The nanobody covers a mostly helical surface on the C-terminal domain of NifU, a bacterial iron–sulfur cluster assembly protein, where exposed hydrophobic side chains lie beside polar and charged ones.

Target sequence: MIEKIEKALKEIRPSLQADGGDVEFVSVENGIVKVRLTGACGGCPMSQMTLKQGIEKFVKKAVPEILSVEAV

Starting nanobody: QVQLQESGGGLVQAGGSLRLSCTYSGQTEEIHRLGWFRQAPGKERETVATIMVLLDLEQYADAVKGRFTISRDNAKDTVYLEMNSLKPEDTAVYYCASASRREPGSEFDNWGQGTQVTVSS

Computed backbone of the complex, before any changes:
Amino acid sequence: MIEKIEKALKEIRPSLQADGGDVEFVSVENGIVKVRLTGACGGCPMSQMTLKQGIEKFVKKAVPEILSVEAV
Amino acid sequence: QVQLQESGGGLVQAGGSLRLSCTYSGQTEEIHRLGWFRQAPGKERETVATIMVLLDLEQYADAVKGRFTISRDNAKDTVYLEMNSLKPEDTAVYYCASASRREPGSEFDNWGQGTQVTVSS
């Protein structure tokens, strides 16, 4: 499960890095994936909630077993 | 290189609706963001809405929130702007644009020719 989560996040990173941000895996407990969001979307401010929801949708497609993605 | 072609502009009465389309082609796998921008006469071009391709994350200017919707049809390489509850102040040339993947600070670097939207009172 962790390997699939990390693979999904690795696919997202280049797009976030293009916006001046990044995402790192922290942990998964009881189906809740914890990630660290860094940086800013290059001149286009996006709430961490909106970004977290987009990441959650993408990761759930790859790993349907998770419940949610939360930022720490 | 990415090529962009807008369509769907026209004349519409206030309160009406219009849907703009933008087809994109070329090196489309390098596209990070797609966006709609507008420029009224004598004003600077402003952001209307953008979408991050990979995550389908949408962003909107405050002036259009709740009235405009950006969406994408990946199978047709097309991005849309659905405009509802149109007002005369929405009158502008609307441009489609793309930003490619880059290190931090990606900029919209490919632009369409623009399509005129005119909202009459």

Numbering is sequential along each chain. The mutations are all the nanobody's, in CDR1 (positions 29–33), CDR2 (50–59) and CDR3 (101–107). Structures and binding outcomes are computed, and none is confirmed by experiment. Each mutant is built on the reference, the best design so far, and replaces it only by outperforming it.

## Mutant 1

Q: Leu57 rests against target Thr50 and Leu51, Gln59 has no steady partner, and Arg101 grazes target Pro14, Ser15 and Ala18. What does Leu57Gly/Gln59Ser/Arg101Ser do?

A: The modelled interface deteriorates sharply, and no reliable pose emerges. Glycine has no side chain to cover target Leu51, a plausible cause.

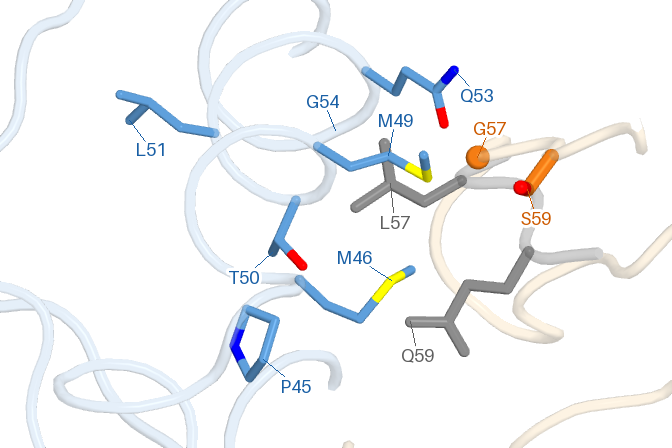
Leu57Gly/Gln59Ser near target Thr50 and Leu51, with old side chains gray, new ones orange and target residues blue. Each close-up shows one of several predicted models, with close polar atoms joined by dashes; the text counts only contacts that most of the models share.

## Mutant 2

Q: How does Leu54Arg/Leu57Asn/Pro104Tyr/Ser106Arg fare? Both leucines meet the target, Leu54 at Ile12 and Phe58. Pro104 brushes target Ala18, with which Ser106 shares a backbone hydrogen bond.

A: It is predicted to bind worse, and its placement is uncertain. Polar side chains probably suit the leucines' greasy patch poorly.

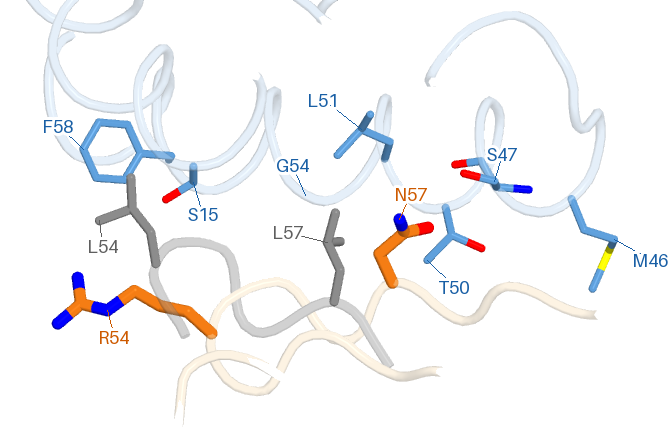
Leu57Asn/Leu54Arg near target Leu51 and Phe58.

## Mutant 3

Q: What about Leu57Phe/Arg102Trp/Gly105Gln? Leu57 covers target Thr50 and Leu51, Arg102 lacks lasting contacts, and Gly105 skims target Ala18.

A: Predicted affinity decreases, with no dependable pose. Phenylalanine is still hydrophobic, so shape may matter at 57, unless the CDR3 mutations are responsible.

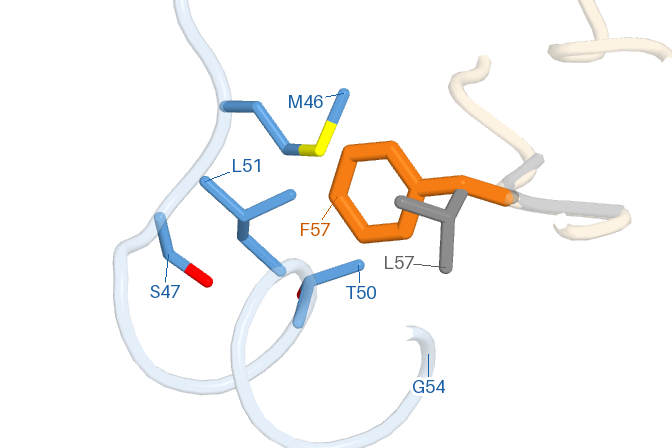
Leu57Phe overlaid on the reference pose, near target Thr50 and Leu51.

## Mutant 4

Q: His32 hydrogen-bonds to target Asp19 and the Ser15 backbone, while Glu103, Gly105 and Ser106 adjoin target Ala18. What follows from His32Asn/Glu103Ser/Gly105Pro/Ser106Gly?

A: The prediction is essentially unchanged. Asn32 keeps histidine's hydrogen bonds. Gly106 lets go of target Ala18, perhaps offset by Pro105 settling against target Asp19 and Gly20.

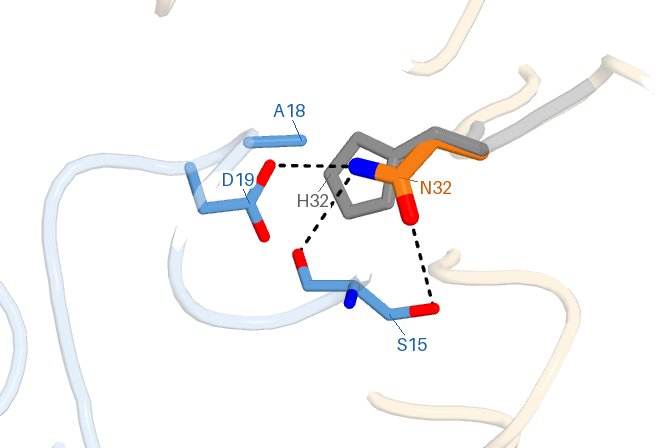
His32Asn beside target Ser15, Ala18 and Asp19.

## Mutant 5

Q: Arg33 forms a salt bridge with target Asp19, Met52 touches target Ser15, and Leu54 meets target Ile12 and Phe58. How does Arg33Tyr/Met52Ser/Leu54Ile compare?

A: It comes out behind in the prediction, without a trustworthy pose. Uncharged tyrosine cannot make the salt bridge, one likely cost.

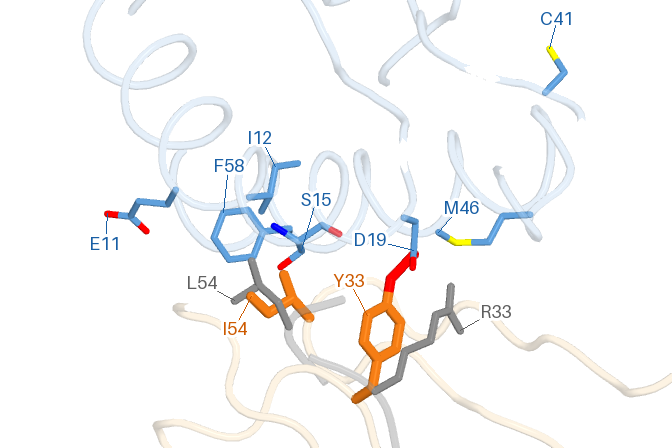
Leu54Ile/Arg33Tyr near target Ile12, Asp19 and Phe58.

## Mutant 6

Q: What does Leu54Ile/Arg102Lys/Gly105Pro do? Leu54 lies against target Ile12 and Phe58, Arg102 has no steady partner, and Gly105 grazes target Ala18.

A: The modelled interface improves, making this the reference. Ile54 keeps target Phe58 and trades Ile12 for Ser15, while the CDR3 replacements add no contacts. Proline may stiffen that loop, but the contacts leave the gain unexplained.

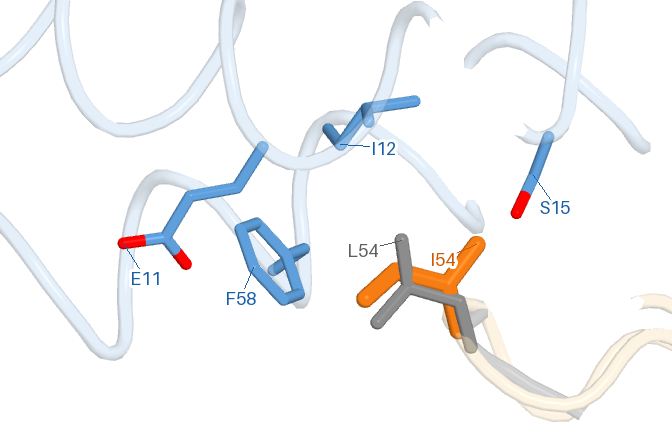
Leu54Ile among target Ile12, Ser15 and Phe58.

## Mutant 7

Q: Glu29 and Lys102 lack stable contacts, His32 bonds to target Ser15 and Asp19, and Ser106 holds target Ala18. How does Glu29Ser/His32Asn/Lys102Arg/Ser106Gly fare?

A: Predicted affinity decreases. Asn32 retains both partners and Pro105 reaches target Asp19, but the bonds to the target's Ser15 and Ala18 backbone vanish. That may contribute, although mutant 4 tolerates losing the Ala18 bond.

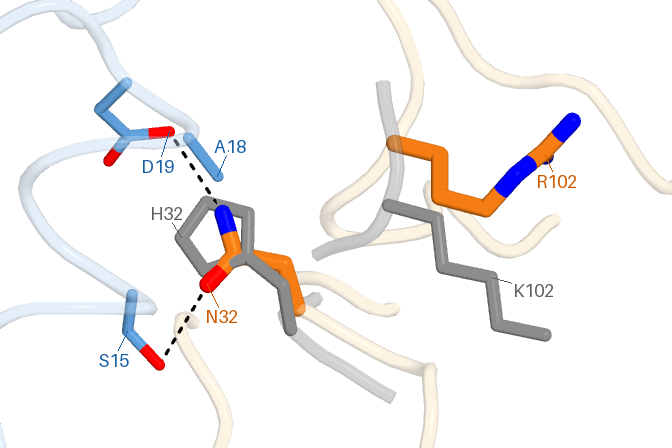
His32Asn/Lys102Arg with target Ser15, Ala18 and Asp19.

## Mutant 8

Q: Met52 skims target Ser15, Leu16 and Asp19, Ile54 meets target Ser15 and Phe58, and Leu55 nestles among target Ile12, Gly54, Ile55 and Phe58. What comes of Met52Phe/Ile54Trp/Leu55Val?

A: It is predicted to bind far worse and finds no convincing pose. The rings may crowd the helices while valine falls short of them.

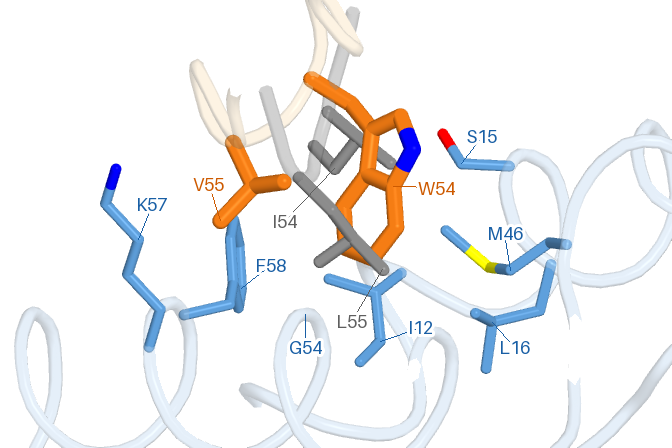
Ile54Trp/Leu55Val near target Ile12, Gly54 and Phe58.

## Mutant 9

Q: And Leu55Tyr/Arg101Met/Ser106Ile? Leu55 occupies the target's hydrophobic patch, Arg101 lies along target Pro14, Ser15 and Ala18, and Ser106 bonds to target Ala18.

A: Predicted affinity decreases steeply, leaving the pose unresolved. Tyrosine may be too bulky beside target Gly54, though its effect is not isolated.

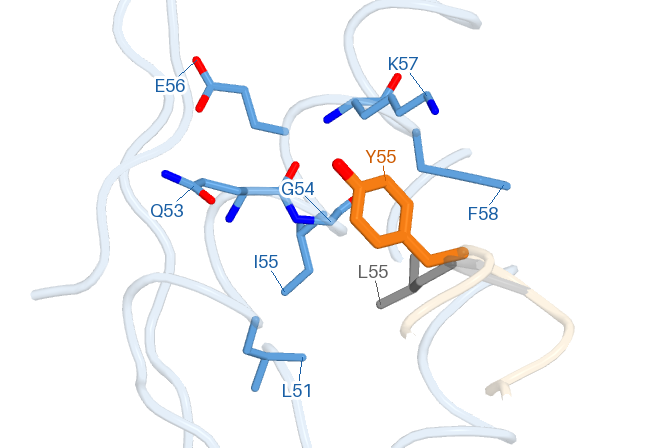
Leu55Tyr overlaid on the reference pose, near target Gly54, Ile55 and Phe58.

## Mutant 10

Q: His32, Arg101 and Ser106 together cover target Pro14, Ser15, Ala18 and Asp19. What does His32Asn/Arg101Leu/Ser106Gly change?

A: It comes out level in the prediction. Asn32 bonds to target Ser15 and Asp19, and Pro105 takes up Ala18 as Gly106 releases it. Leu101 still covers target Pro14 and Ser15, suggesting that position needs no charge.

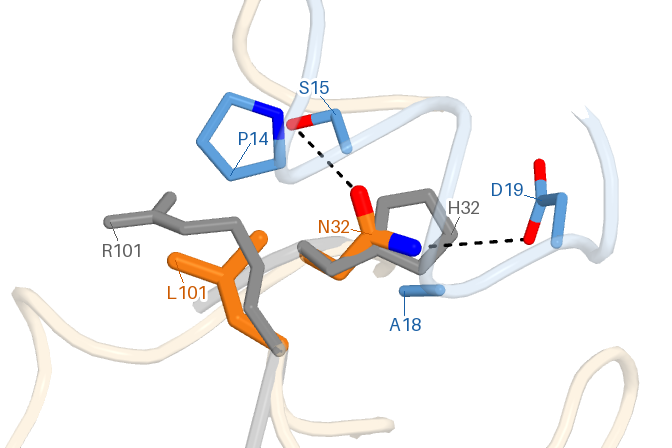
His32Asn/Arg101Leu beside target Pro14, Ser15 and Asp19.

## Mutant 11

Q: How does Leu57Ser/Arg101Gln/Pro105Phe compare? Leu57 contacts target Met46, Thr50, Leu51 and Gly54, Arg101 spans target Pro14, Ser15 and Ala18, and Pro105 brushes target Ala18.

A: It comes out far behind in the prediction, with no credible placement. Small, polar serine plausibly leaves leucine's largely nonpolar site uncovered.

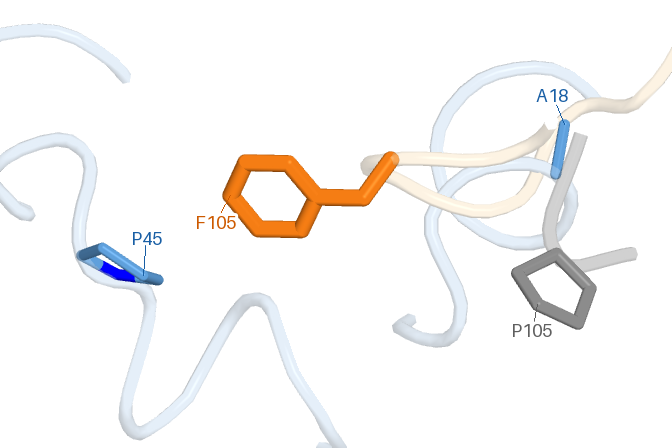
Pro105Phe overlaid on the reference pose, near target Ala18 and Pro45.

## Mutant 12

Q: His32 bonds to target Ser15 and Asp19, Arg33 pairs with that aspartate, and Glu58 has no steady partner. What does His32Tyr/Arg33Lys/Glu58Pro do?

A: Predicted affinity increases, and this becomes the reference. Tyr32 covers target Ser15, Ala18 and Asp19, hydrogen-bonding only to the last, while Lys33 preserves the salt bridge. Met52 gains target Asp19, Arg101 loses Ser15, and Pro58 makes no lasting contact. Closer packing around the aspartate may explain the gain.

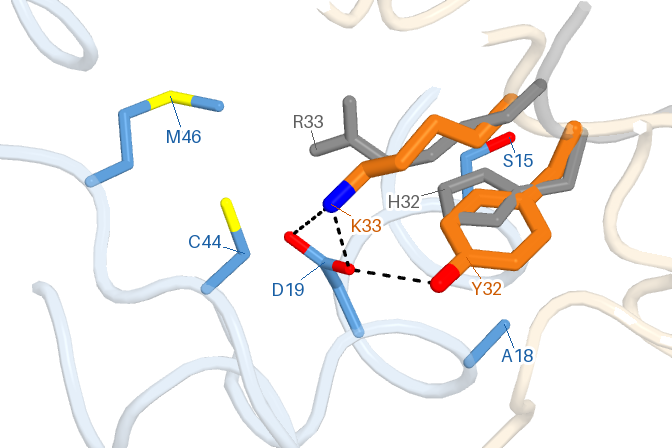
His32Tyr/Arg33Lys around target Ser15, Ala18 and Asp19.

## Mutant 13

Q: The nanobody's Thr50 lacks stable contacts, whereas its Ile54 and Leu55 share target Phe58. What follows from Thr50Val/Ile54Thr/Leu55Gln?

A: The modelled interface deteriorates greatly, and no pose is reliable. Burying a hydroxyl and an amide against hydrocarbon probably costs hydrogen bonds to water without replacing them.

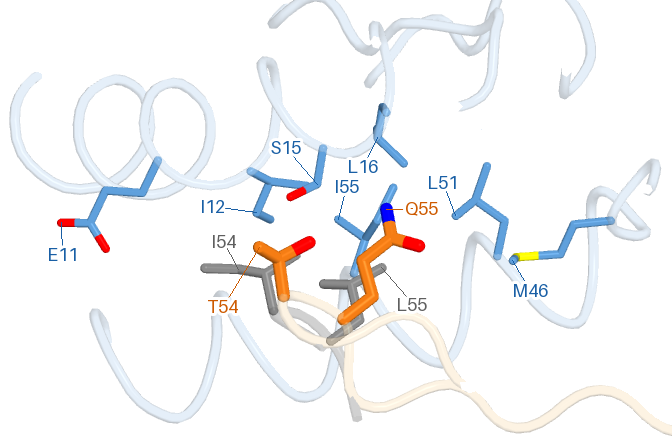
Leu55Gln/Ile54Thr overlaid on the reference pose, near target Ile12 and Ile55.

## Mutant 14

Q: What about Glu103Ser/Pro105Ile/Ser106Arg/Glu107Arg? Neither glutamate has a steady partner, Pro105 grazes target Ala18, and Ser106 bonds to its backbone.

A: It is predicted to bind better and becomes the reference. Arg106 keeps the Ala18 bond, adds one to the target's Asp19 backbone, and joins Ile105 against that aspartate. Met52 regains target Ser15. Ser103 and Arg107 make no lasting contact, but a more positive loop may suit the acidic Asp19.

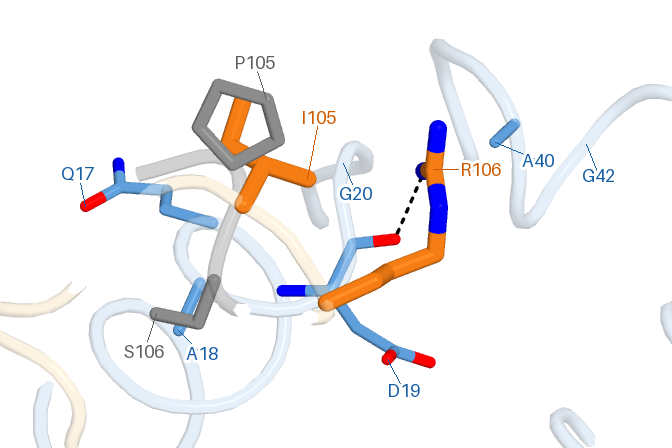
Ser106Arg/Pro105Ile near target Ala18, Asp19 and Gly20.

## Mutant 15

Q: Tyr32 hydrogen-bonds to target Asp19, Ile105 leans on it, and Arg101 covers target Pro14 and Ala18. How does Tyr32Ile/Arg101Thr/Ile105Trp fare?

A: Predicted affinity decreases markedly. Ile32 keeps target Ser15 and Ala18, and Ile54 gains Ile12, but Thr101 and Trp105 disengage. Ile32 and Met52 lose target Asp19, and Arg106 loses its bond there. This loosened hold on the aspartate is the likely cause.

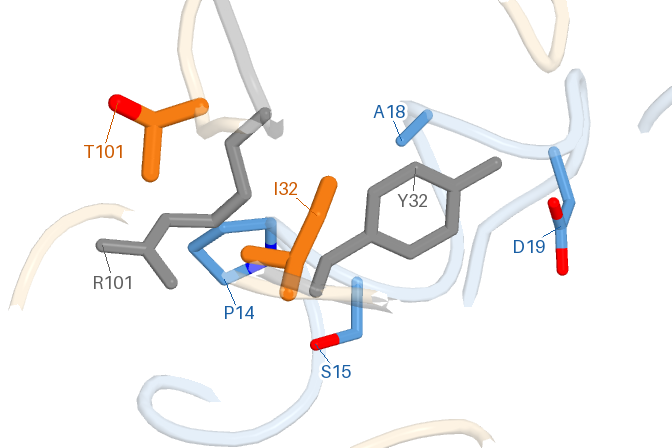
Tyr32Ile/Arg101Thr beside target Pro14, Ala18 and Asp19.

## Mutant 16

Q: What comes of Tyr32Thr/Ile54Asn/Ile105Tyr? Tyr32 and Ile105 flank target Asp19, and Ile54 now touches target Glu11 and Phe58.

A: It is predicted to bind much worse, with its position unsettled. Threonine may not reach the aspartate, and asparagine is probably too polar for the phenylalanine.

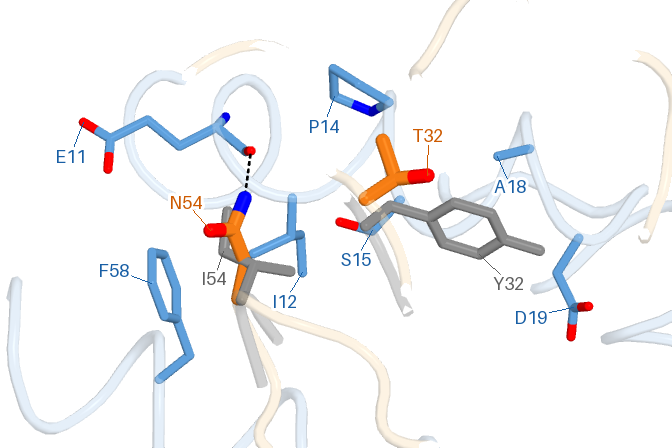
Tyr32Thr/Ile54Asn near target Glu11, Asp19 and Phe58.

## Mutant 17

Q: Ile54 and Leu55 press on target Phe58, and Arg106 bonds to the target backbone at Ala18 and Asp19. What does Ile54Tyr/Leu55Val/Arg106Val do?

A: It comes out far behind in the prediction, lacking a dependable pose. As in mutant 8, a ring at 54 beside valine at 55 may fit poorly, and losing arginine could add to the cost.

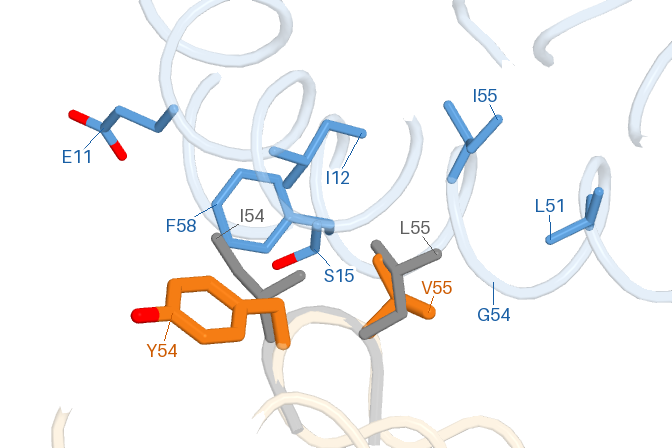
Leu55Val/Ile54Tyr near target Ile12, Ile55 and Phe58.

## The resulting design

Mutant 14 is the best overall, predicted to bind far better than the start, with moderate confidence in its modelled interface. It carries His32Tyr/Arg33Lys/Leu54Ile/Glu58Pro/Arg102Lys/Glu103Ser/Gly105Ile/Ser106Arg/Glu107Arg.

Final sequence: QVQLQESGGGLVQAGGSLRLSCTYSGQTEEIYKLGWFRQAPGKERETVATIMVILDLPQYADAVKGRFTISRDNAKDTVYLEMNSLKPEDTAVYYCASASRKSPIRRFDNWGQGTQVTVSS

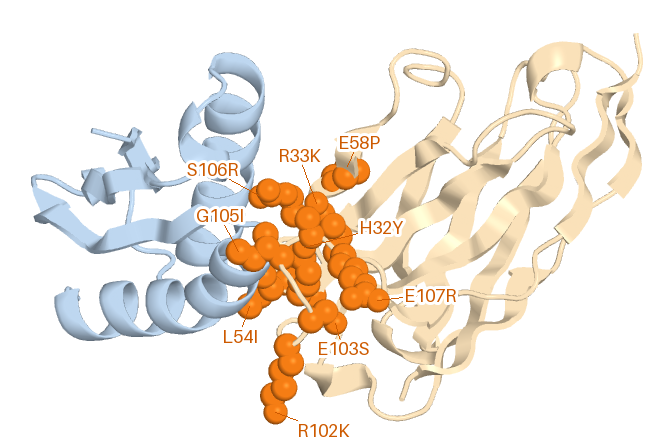
The final complex, target pale blue and nanobody pale orange, with side chains that differ from the start as orange spheres.

## What the target wants

Because mutations come in groups, single-position preferences remain inferences. Against the target's Ile12, Leu51, Ile55 and Phe58, the predictions favor medium aliphatic side chains: isoleucine or leucine at nanobody position 54, and leucine at 55 and 57. Every mutant with a smaller, polar or aromatic residue there falls behind.

Around target Ala18 and Asp19, they favor a hydrogen-bonding side chain at 32, with tyrosine in the best design, a positive charge at 33, methionine at 52, and isoleucine and arginine at 105 and 106. Arginine or leucine at 101 covers target Pro14. They argue against aromatic rings at 105, short polar residues at 101, and loosening the hold on target Asp19.